User: How does this 73-residue minibinder sit on its target, the Holliday junction branch migration complex subunit RuvA?

Target: MIGRLQGILLEKQPPEILLNVQGVGYELLLPMTSFYDLPEIGQETTLFTHLVVREDAHLLFGFAQKTDRTLFRELIKTNGVGPKLALAILSAMSVEQFAYAIEREELSKLTKIPGVGKKTAERLLVELKGKFKGVKQSDFFVESTHIPLSPSIESHSESSSDEAISALIALGYKPVEAEKMVKRVAKPELTSEQVIREALKVAL

Starting design: MYERLFREFFRALERDREEAKRVMRRIIRELAKEGNPALFHGAMMILWGLRKGESREEIRRRARELREAIREQ

Structure prediction before any mutation:
């Protein structure tokens, strides 16, 4: 029904945003992996959406990438996986990480997600194995009939500090403040998750 | 430590949603020190549900699931 919204980002209150589309304010729930891709408040953004209609509520889910929404839609087809649990899965890992876990049958990675028990994880493995052929989000997962198989090489140089700053901005910190928080705790050996953790210890 | 915080959370949930939010923010702070994104997200969704007036039963269910996930880490 509602497949895409383009508008001005008015509010961020993770995992929720308020998006102004021509004077209509839409409340959207995002996985944290899409949340981190949002621009600053006041900027325009485009989100792929999925509407869930319940008797007592309408919930609008938003995604930075179409492939995220595609996975979301496949997840909710699994018995025991509702929209909020699907959102939790997409917040815990990227589409690529999830596809890898399914194809390798890594049950333990799935059950670490709150609300995913062994039974649900086994259903996900059974129902989703083999469905991730053709996911083309990174050089690591590029498979194409017209491209030679060269699975290596793409530079994956993401600064852990830049990711941490973006995550803090997504949590509602101002850009200058997020930069200060990360600068105080950043070290070359820390991952972005570790930098976020240390920065939040100081702020919270 | 998490066991004490969750006992406080469940007690607060039964009588004072604002206190429940405050305790969940403390749980979020502790989880941020550990760097597990699934647990951190789970806690954020519980806080969101409290802000949106979700039922006590639904909040309790998610909080129990989070606590169990923490125990298994």
């Amino acid at each position: 029904m509602i497949g895409r919204l383009q508008g001005i980002l008015l509010e961020k209150q993770p995992p929720e945003i308020l998006l102004n589309v021509q004077g209509v304010g839409y409340e959207l729930l995002l996985p944290m992996t899409s949340f981190y891709d949002l621009p600053e408040i006041g900027q325009e953004t485009t989100l792929f959406t999925h509407l869930v209609v319940r008797e007592d509520a309408h919930l609008l889910f938003g995604f930075a990438q179409k492939t995220d929404r595609t996975l979301f839609r496949e997840l909710i087809k699994t018995n025991g996986v509702g929209p909020k649990l699907a959102l939790a899965i997409l917040s815990a890992m990227s589409v690529e990480q999830f596809a890898y876990a399914i194809e390798r049958e890594e049950l333990s990675k799935l059950t670490k997600i709150p609300g995913v028990g062994k039974k649900t994880a086994e259903r996900l493995l059974v129902e989703l194995k083999g469905k991730f052929k053709g996911v083309k989000q990174s050089d690591f997962f590029v498979e194409s009939t017209h491209i030679p198989l060269s699975p290596s090489i793409e530079s994956h140089s993401e600064s852990s500090s830049d990711e941490a700053i973006s995550a803090l901005i997504a949590l509602g910190y101002k850009p200058v403040e997020a930069e200060k928080m990360v600068k105080r705790v950043a070290k070359p050996e820390l991952t972005s998750e570790q930098v976020i953790r240390e920065a939040l210890k100081v702020a919270l | 430590m998490y066991e004490r915080l969750f006992r406080e959370f469940f007690r607060a949930l039964e009588r004072d949603r604002e206190e429940a939010k405050r305790v969940m923010r403390r749980i979020i702070r502790e989880l941020a020190k550990e760097g597990n994104p699934a647990l951190f997200h789970g806690a954020m969704m519980i806080l969101w549900g409290l802000r949106k007036g979700e039922s006590r039963e639904e909040i309790r269910r998610r909080a129990r699931e989070l606590r169990e996930a923490i125990r298994e880490q």

Expert: The structures and binding effects here are all computed predictions, not laboratory measurements. The binder's third helix supplies much of the interface: H41 meets target A88 and S91, M45 and W48 lie against target P15 and K84, and K52 pairs with target E16 and E27. Its fourth helix rests on the target loop containing P114 and G115.

User: I'm curious whether E65D with E72R holds the target more firmly than the start does.

Expert: Yes, more firmly, as predicted. In helix 4, the shorter D65 still touches target G115. E72 only grazes target T111, whereas R72 hydrogen-bonds to its backbone, and binder M44 gains contact with target M32. The new bond may help, though neither change is tested alone. This candidate becomes the current lead.

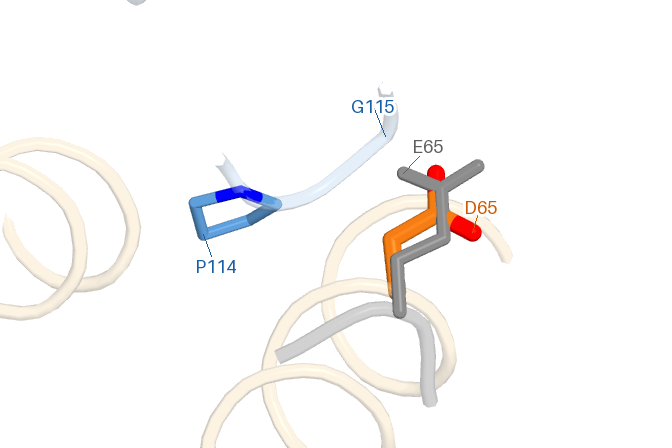
E65D beside target P114 and G115, with the old side chain gray, the new one orange and target residues blue. These views use one predicted model apiece and draw its polar contacts as dashes; the discussion ignores those that don't recur across predictions.

User: Give a verdict on H41W with A69L: tighter, looser or the same?

Expert: Far looser, by prediction. In the current lead, H41 sits against target M32 and S91, and A69 against target P114. Larger side chains might crowd these spots, but the candidate has no reliable bound structure to show it.

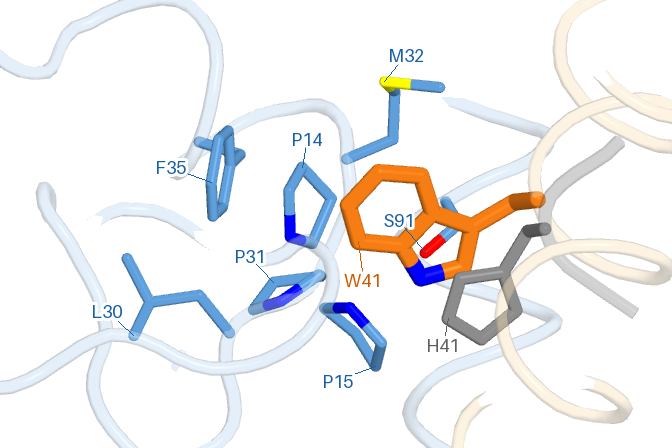
H41W among target P14, P15, M32 and S91.

User: Gain, loss or no change from P37D with W48Y?

Expert: A predicted loss. W48 spans target P15, L29, L59 and K84 and hydrogen-bonds to target E16, while the smaller tyrosine keeps only P15. Earlier in helix 3, D37 pairs with target R197 but approaches the like charge of target E193. Binder K52 also loses its bridge to target E27. Either change could be responsible.

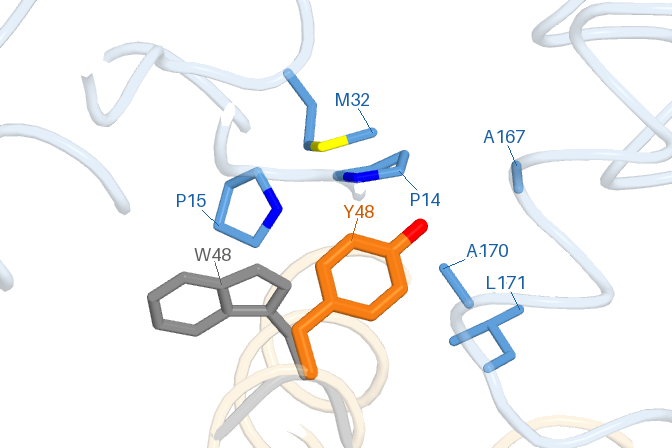
W48Y with target P14, P15 and M32, the old binder overlaid on the new pose.

User: Does M45Y with W48Y improve binding?

Expert: No, predicted binding is much worse, and the candidate cannot be placed with confidence. Both original side chains touch target P15 and K84, so replacing them together plausibly disrupts one shared patch.

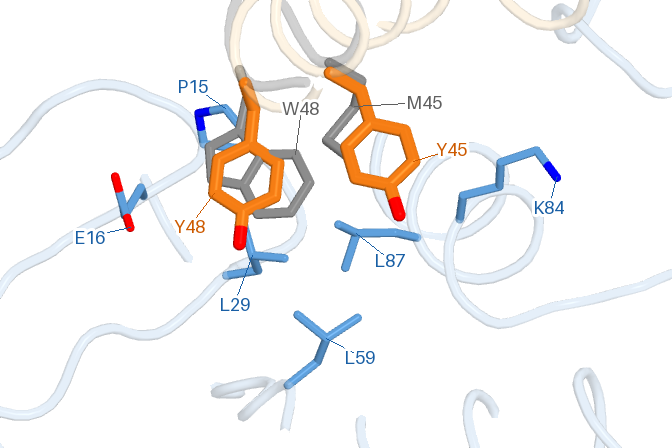
M45Y and W48Y near target P15, E16, L29 and K84.

User: True or false: M44W strengthens binding.

Expert: False; modelled binding is essentially unchanged. This helix 3 position keeps target P14 and trades target M32 for A167, A170 and L171. The extra contact brings no clear benefit, so M44 stays.

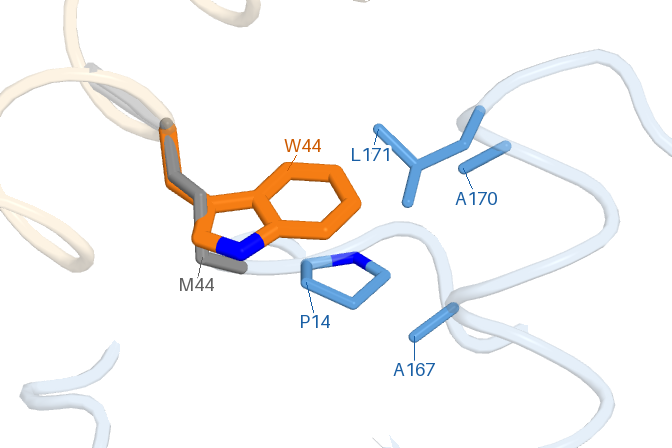
M44W with target P14, A167, A170 and L171, the old binder overlaid on the new pose.

User: I'd like to know whether R62E binds the target more firmly than the current lead does.

Expert: Yes, far more firmly in the prediction. R62, in helix 4, puts a positive charge beside target K84, while glutamate forms a salt bridge there. Binder E58 also gains a bridge to that lysine. Turning repulsion into attraction probably outweighs the packing lost at binder M44 and W48. R62E joins the current lead.

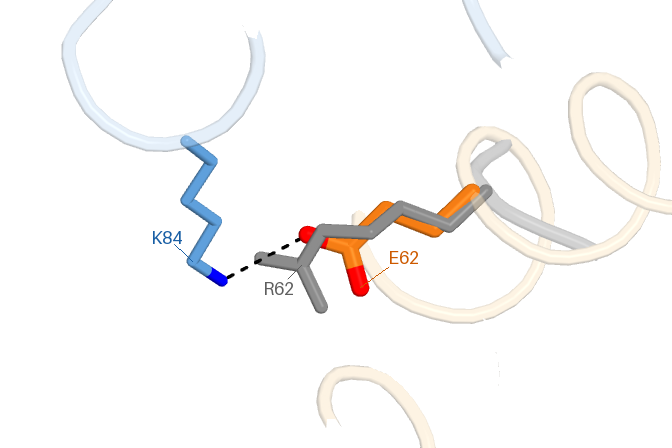
R62E beside target K84.

User: Tighter, looser or the same with H41W and E58R?

Expert: Looser, as computed. W41 keeps much of the histidine's packing and its bond to the target L30 backbone, but loses the hydrogen bond to target S91. In helix 4, R58 gives up bridges to target R54 and K84 and sits near R54's like charge. Both changes may contribute.

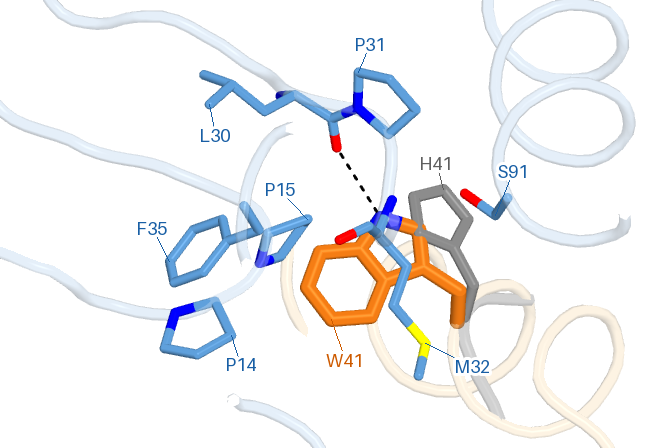
H41W with target L30, M32, F35 and S91, the old binder overlaid on the new pose.

User: Is E54Y a gain, a loss or no change?

Expert: A modelled loss. Binder E54, in the loop between helices 3 and 4, forms a salt bridge with target K84. Tyrosine only brushes target R54, L59 and K84, which suggests that the negative charge is what matters here.

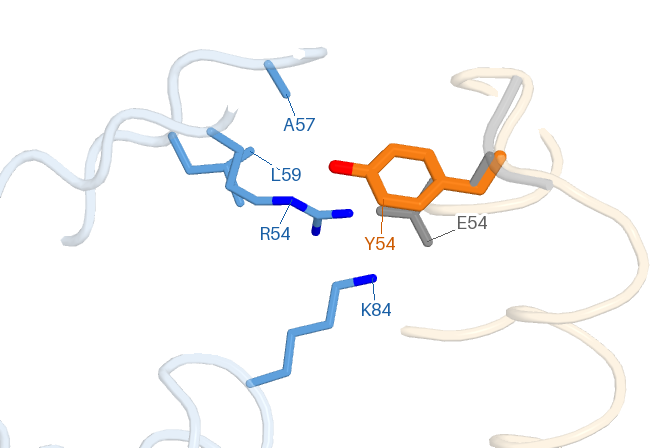
Binder E54Y near target R54, L59 and K84.

User: Does L66Y improve binding?

Expert: No, it is expected to make binding much worse. L66 in helix 4 rests on target P114, but tyrosine hardly reaches it, and binder L39 loses that proline too. The larger ring probably fits this nonpolar contact poorly.

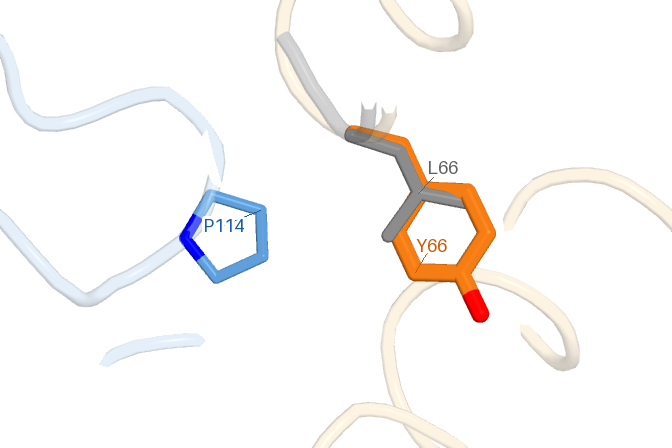
L66Y at target P114, the old binder overlaid on the new pose.

User: True or false: D65M with R72F strengthens binding.

Expert: False; predicted binding gets much weaker. M65 still meets target G115. In the current lead R72 lightly touches target T111 and K112, whereas F72 finds no lasting partner. Binder E58 also loses its bridge to target K84. These modest differences do not fully explain so large a drop.

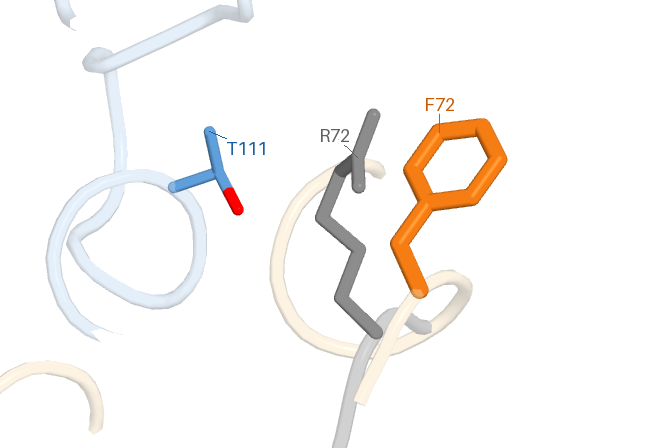
R72F near target T111.

User: I wonder whether A38E leaves the target more firmly bound.

Expert: No, much less firmly, by prediction. A38 in helix 3 tucks against target A92. Glutamate meets target K112 instead, while binder H41 loses target L87 and gains a bond to target Y36. A long, charged side chain seems to unsettle the helix's seating.

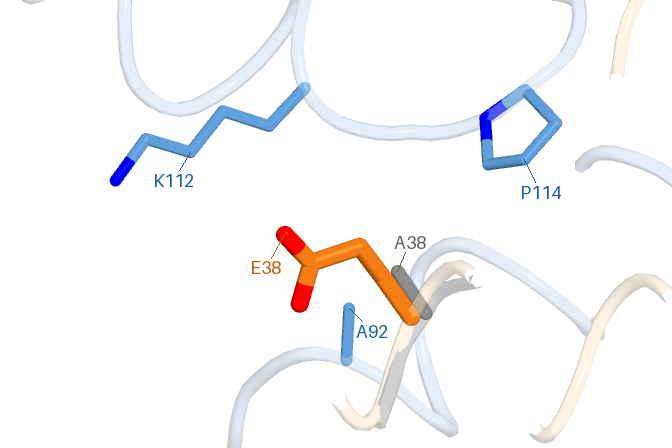
A38E with target A92, K112 and P114, the old binder overlaid on the new pose.

User: Your verdict on H41N with M45Y: tighter, looser or the same?

Expert: Far looser, as modelled. N41 keeps target M32 and S91 but loses P15, L30, P31 and L87. Y45 reaches into that area, making several hydrogen bonds, while binder W48 loses its bond to target E16 and binder E58 its bridge to target K84. The new contacts apparently cannot replace the old arrangement.

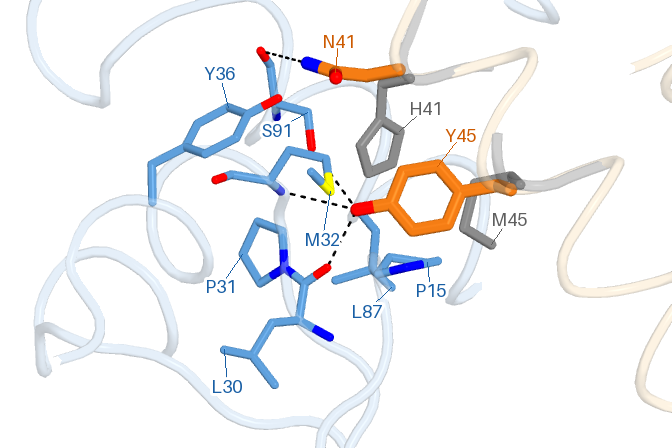
H41N and M45Y with target P15, L30, M32 and S91, the old binder overlaid on the new pose.

User: Gain, loss or no change from F40L with E54K?

Expert: A large predicted loss. F40 in helix 3 leans on target M32, a contact the smaller leucine does not hold. Binder K54 faces target K84 with a like charge, and both it and binder E58 lack bridges to that lysine. Repulsion would fit the E54Y result, though F40L may share the blame.

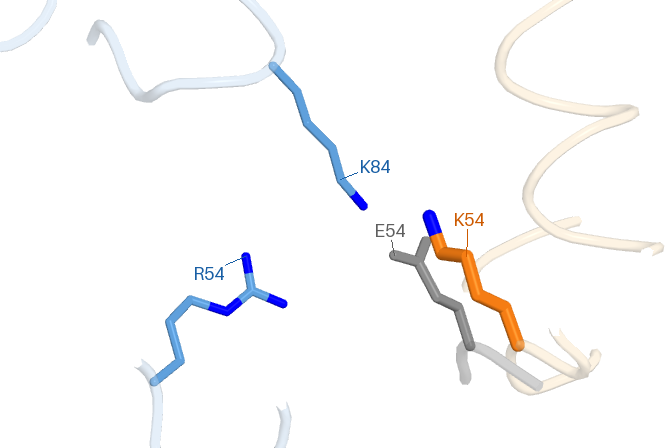
Binder E54K near target R54 and K84.

User: Does A38R with E58R improve binding?

Expert: No, computed binding is far worse, and no dependable pose emerges. The candidate replaces both the small residue against target A92 and an acid paired with target R54 and K84, so crowding and repulsion are possible causes.

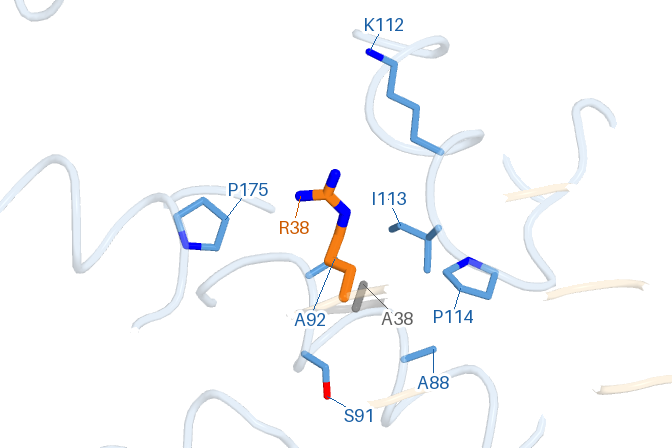
A38R with target S91, A92 and K112, the variant overlaid on the earlier design's pose.

User: True or false: F40Y strengthens binding.

Expert: True, predicted binding improves. Tyrosine keeps an aromatic ring on target M32 and adds a hydroxyl, but no new contact explains the gain. F40Y is carried into the current lead.

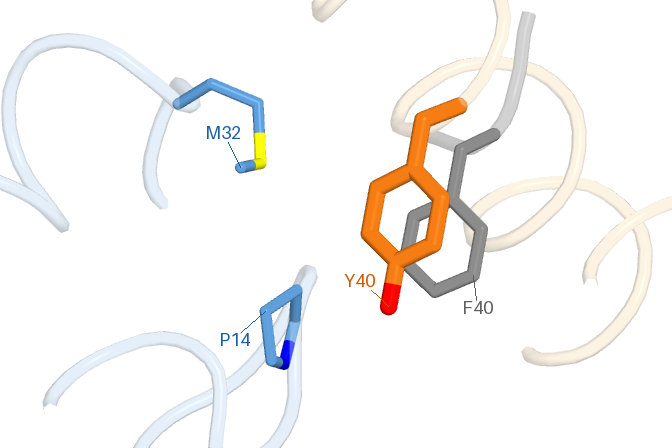
F40Y beside target P14 and M32.

User: I'm curious whether E34W with E54D holds the target more firmly than the current lead does.

Expert: No, about as firmly, in the prediction. Either side chain at position 34, in helix 2, only skims target K201. Binder D54 preserves the bridge to target K84, suggesting that either acid serves. Neither change is kept.

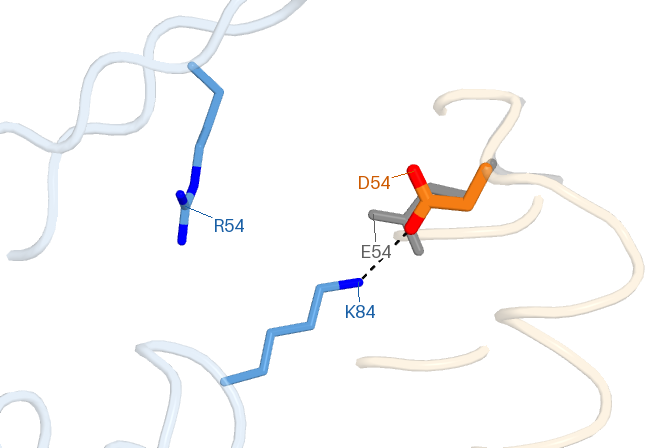
Binder E54D near target R54 and K84.

User: Which design comes out best overall?

Expert: The one carrying F40Y, R62E, E65D and E72R, which is predicted to bind far better than the start, with a confidently modelled interface.

Final design: MYERLFREFFRALERDREEAKRVMRRIIRELAKEGNPALYHGAMMILWGLRKGESREEIRREARDLREAIRRQ

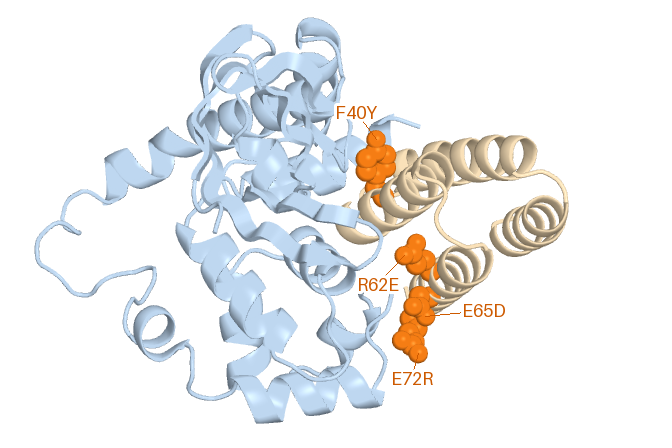
The final complex, with the target pale blue, the binder pale orange and the side chains that differ from the start as orange spheres.

User: What does this target want from a binder?

Expert: The predictions favor negative charge around target K84: glutamate at binder 62, either acid at 54, and probably E58, although its bridges come and go.

Along helix 3 they favor a small A38 against target A92, tyrosine at 40 against target M32, and H41 among target P15, M32 and S91. Binder M45 and W48 cover target P15 and L29, with K52 pairing with target E16 and E27. The evidence for positions 41, 45 and 48 comes only from paired changes. On the target's P114 loop, the favored design keeps compact nonpolar L39, L66 and A69, with R72 donating hydrogen bonds to nearby target backbone.

The predictions argue against positive charge near target K84 and R54, long charged side chains at binder 38, and tyrosine at 66. Extra bulk is tolerated at binder 34 and 44, but brings no predicted gain.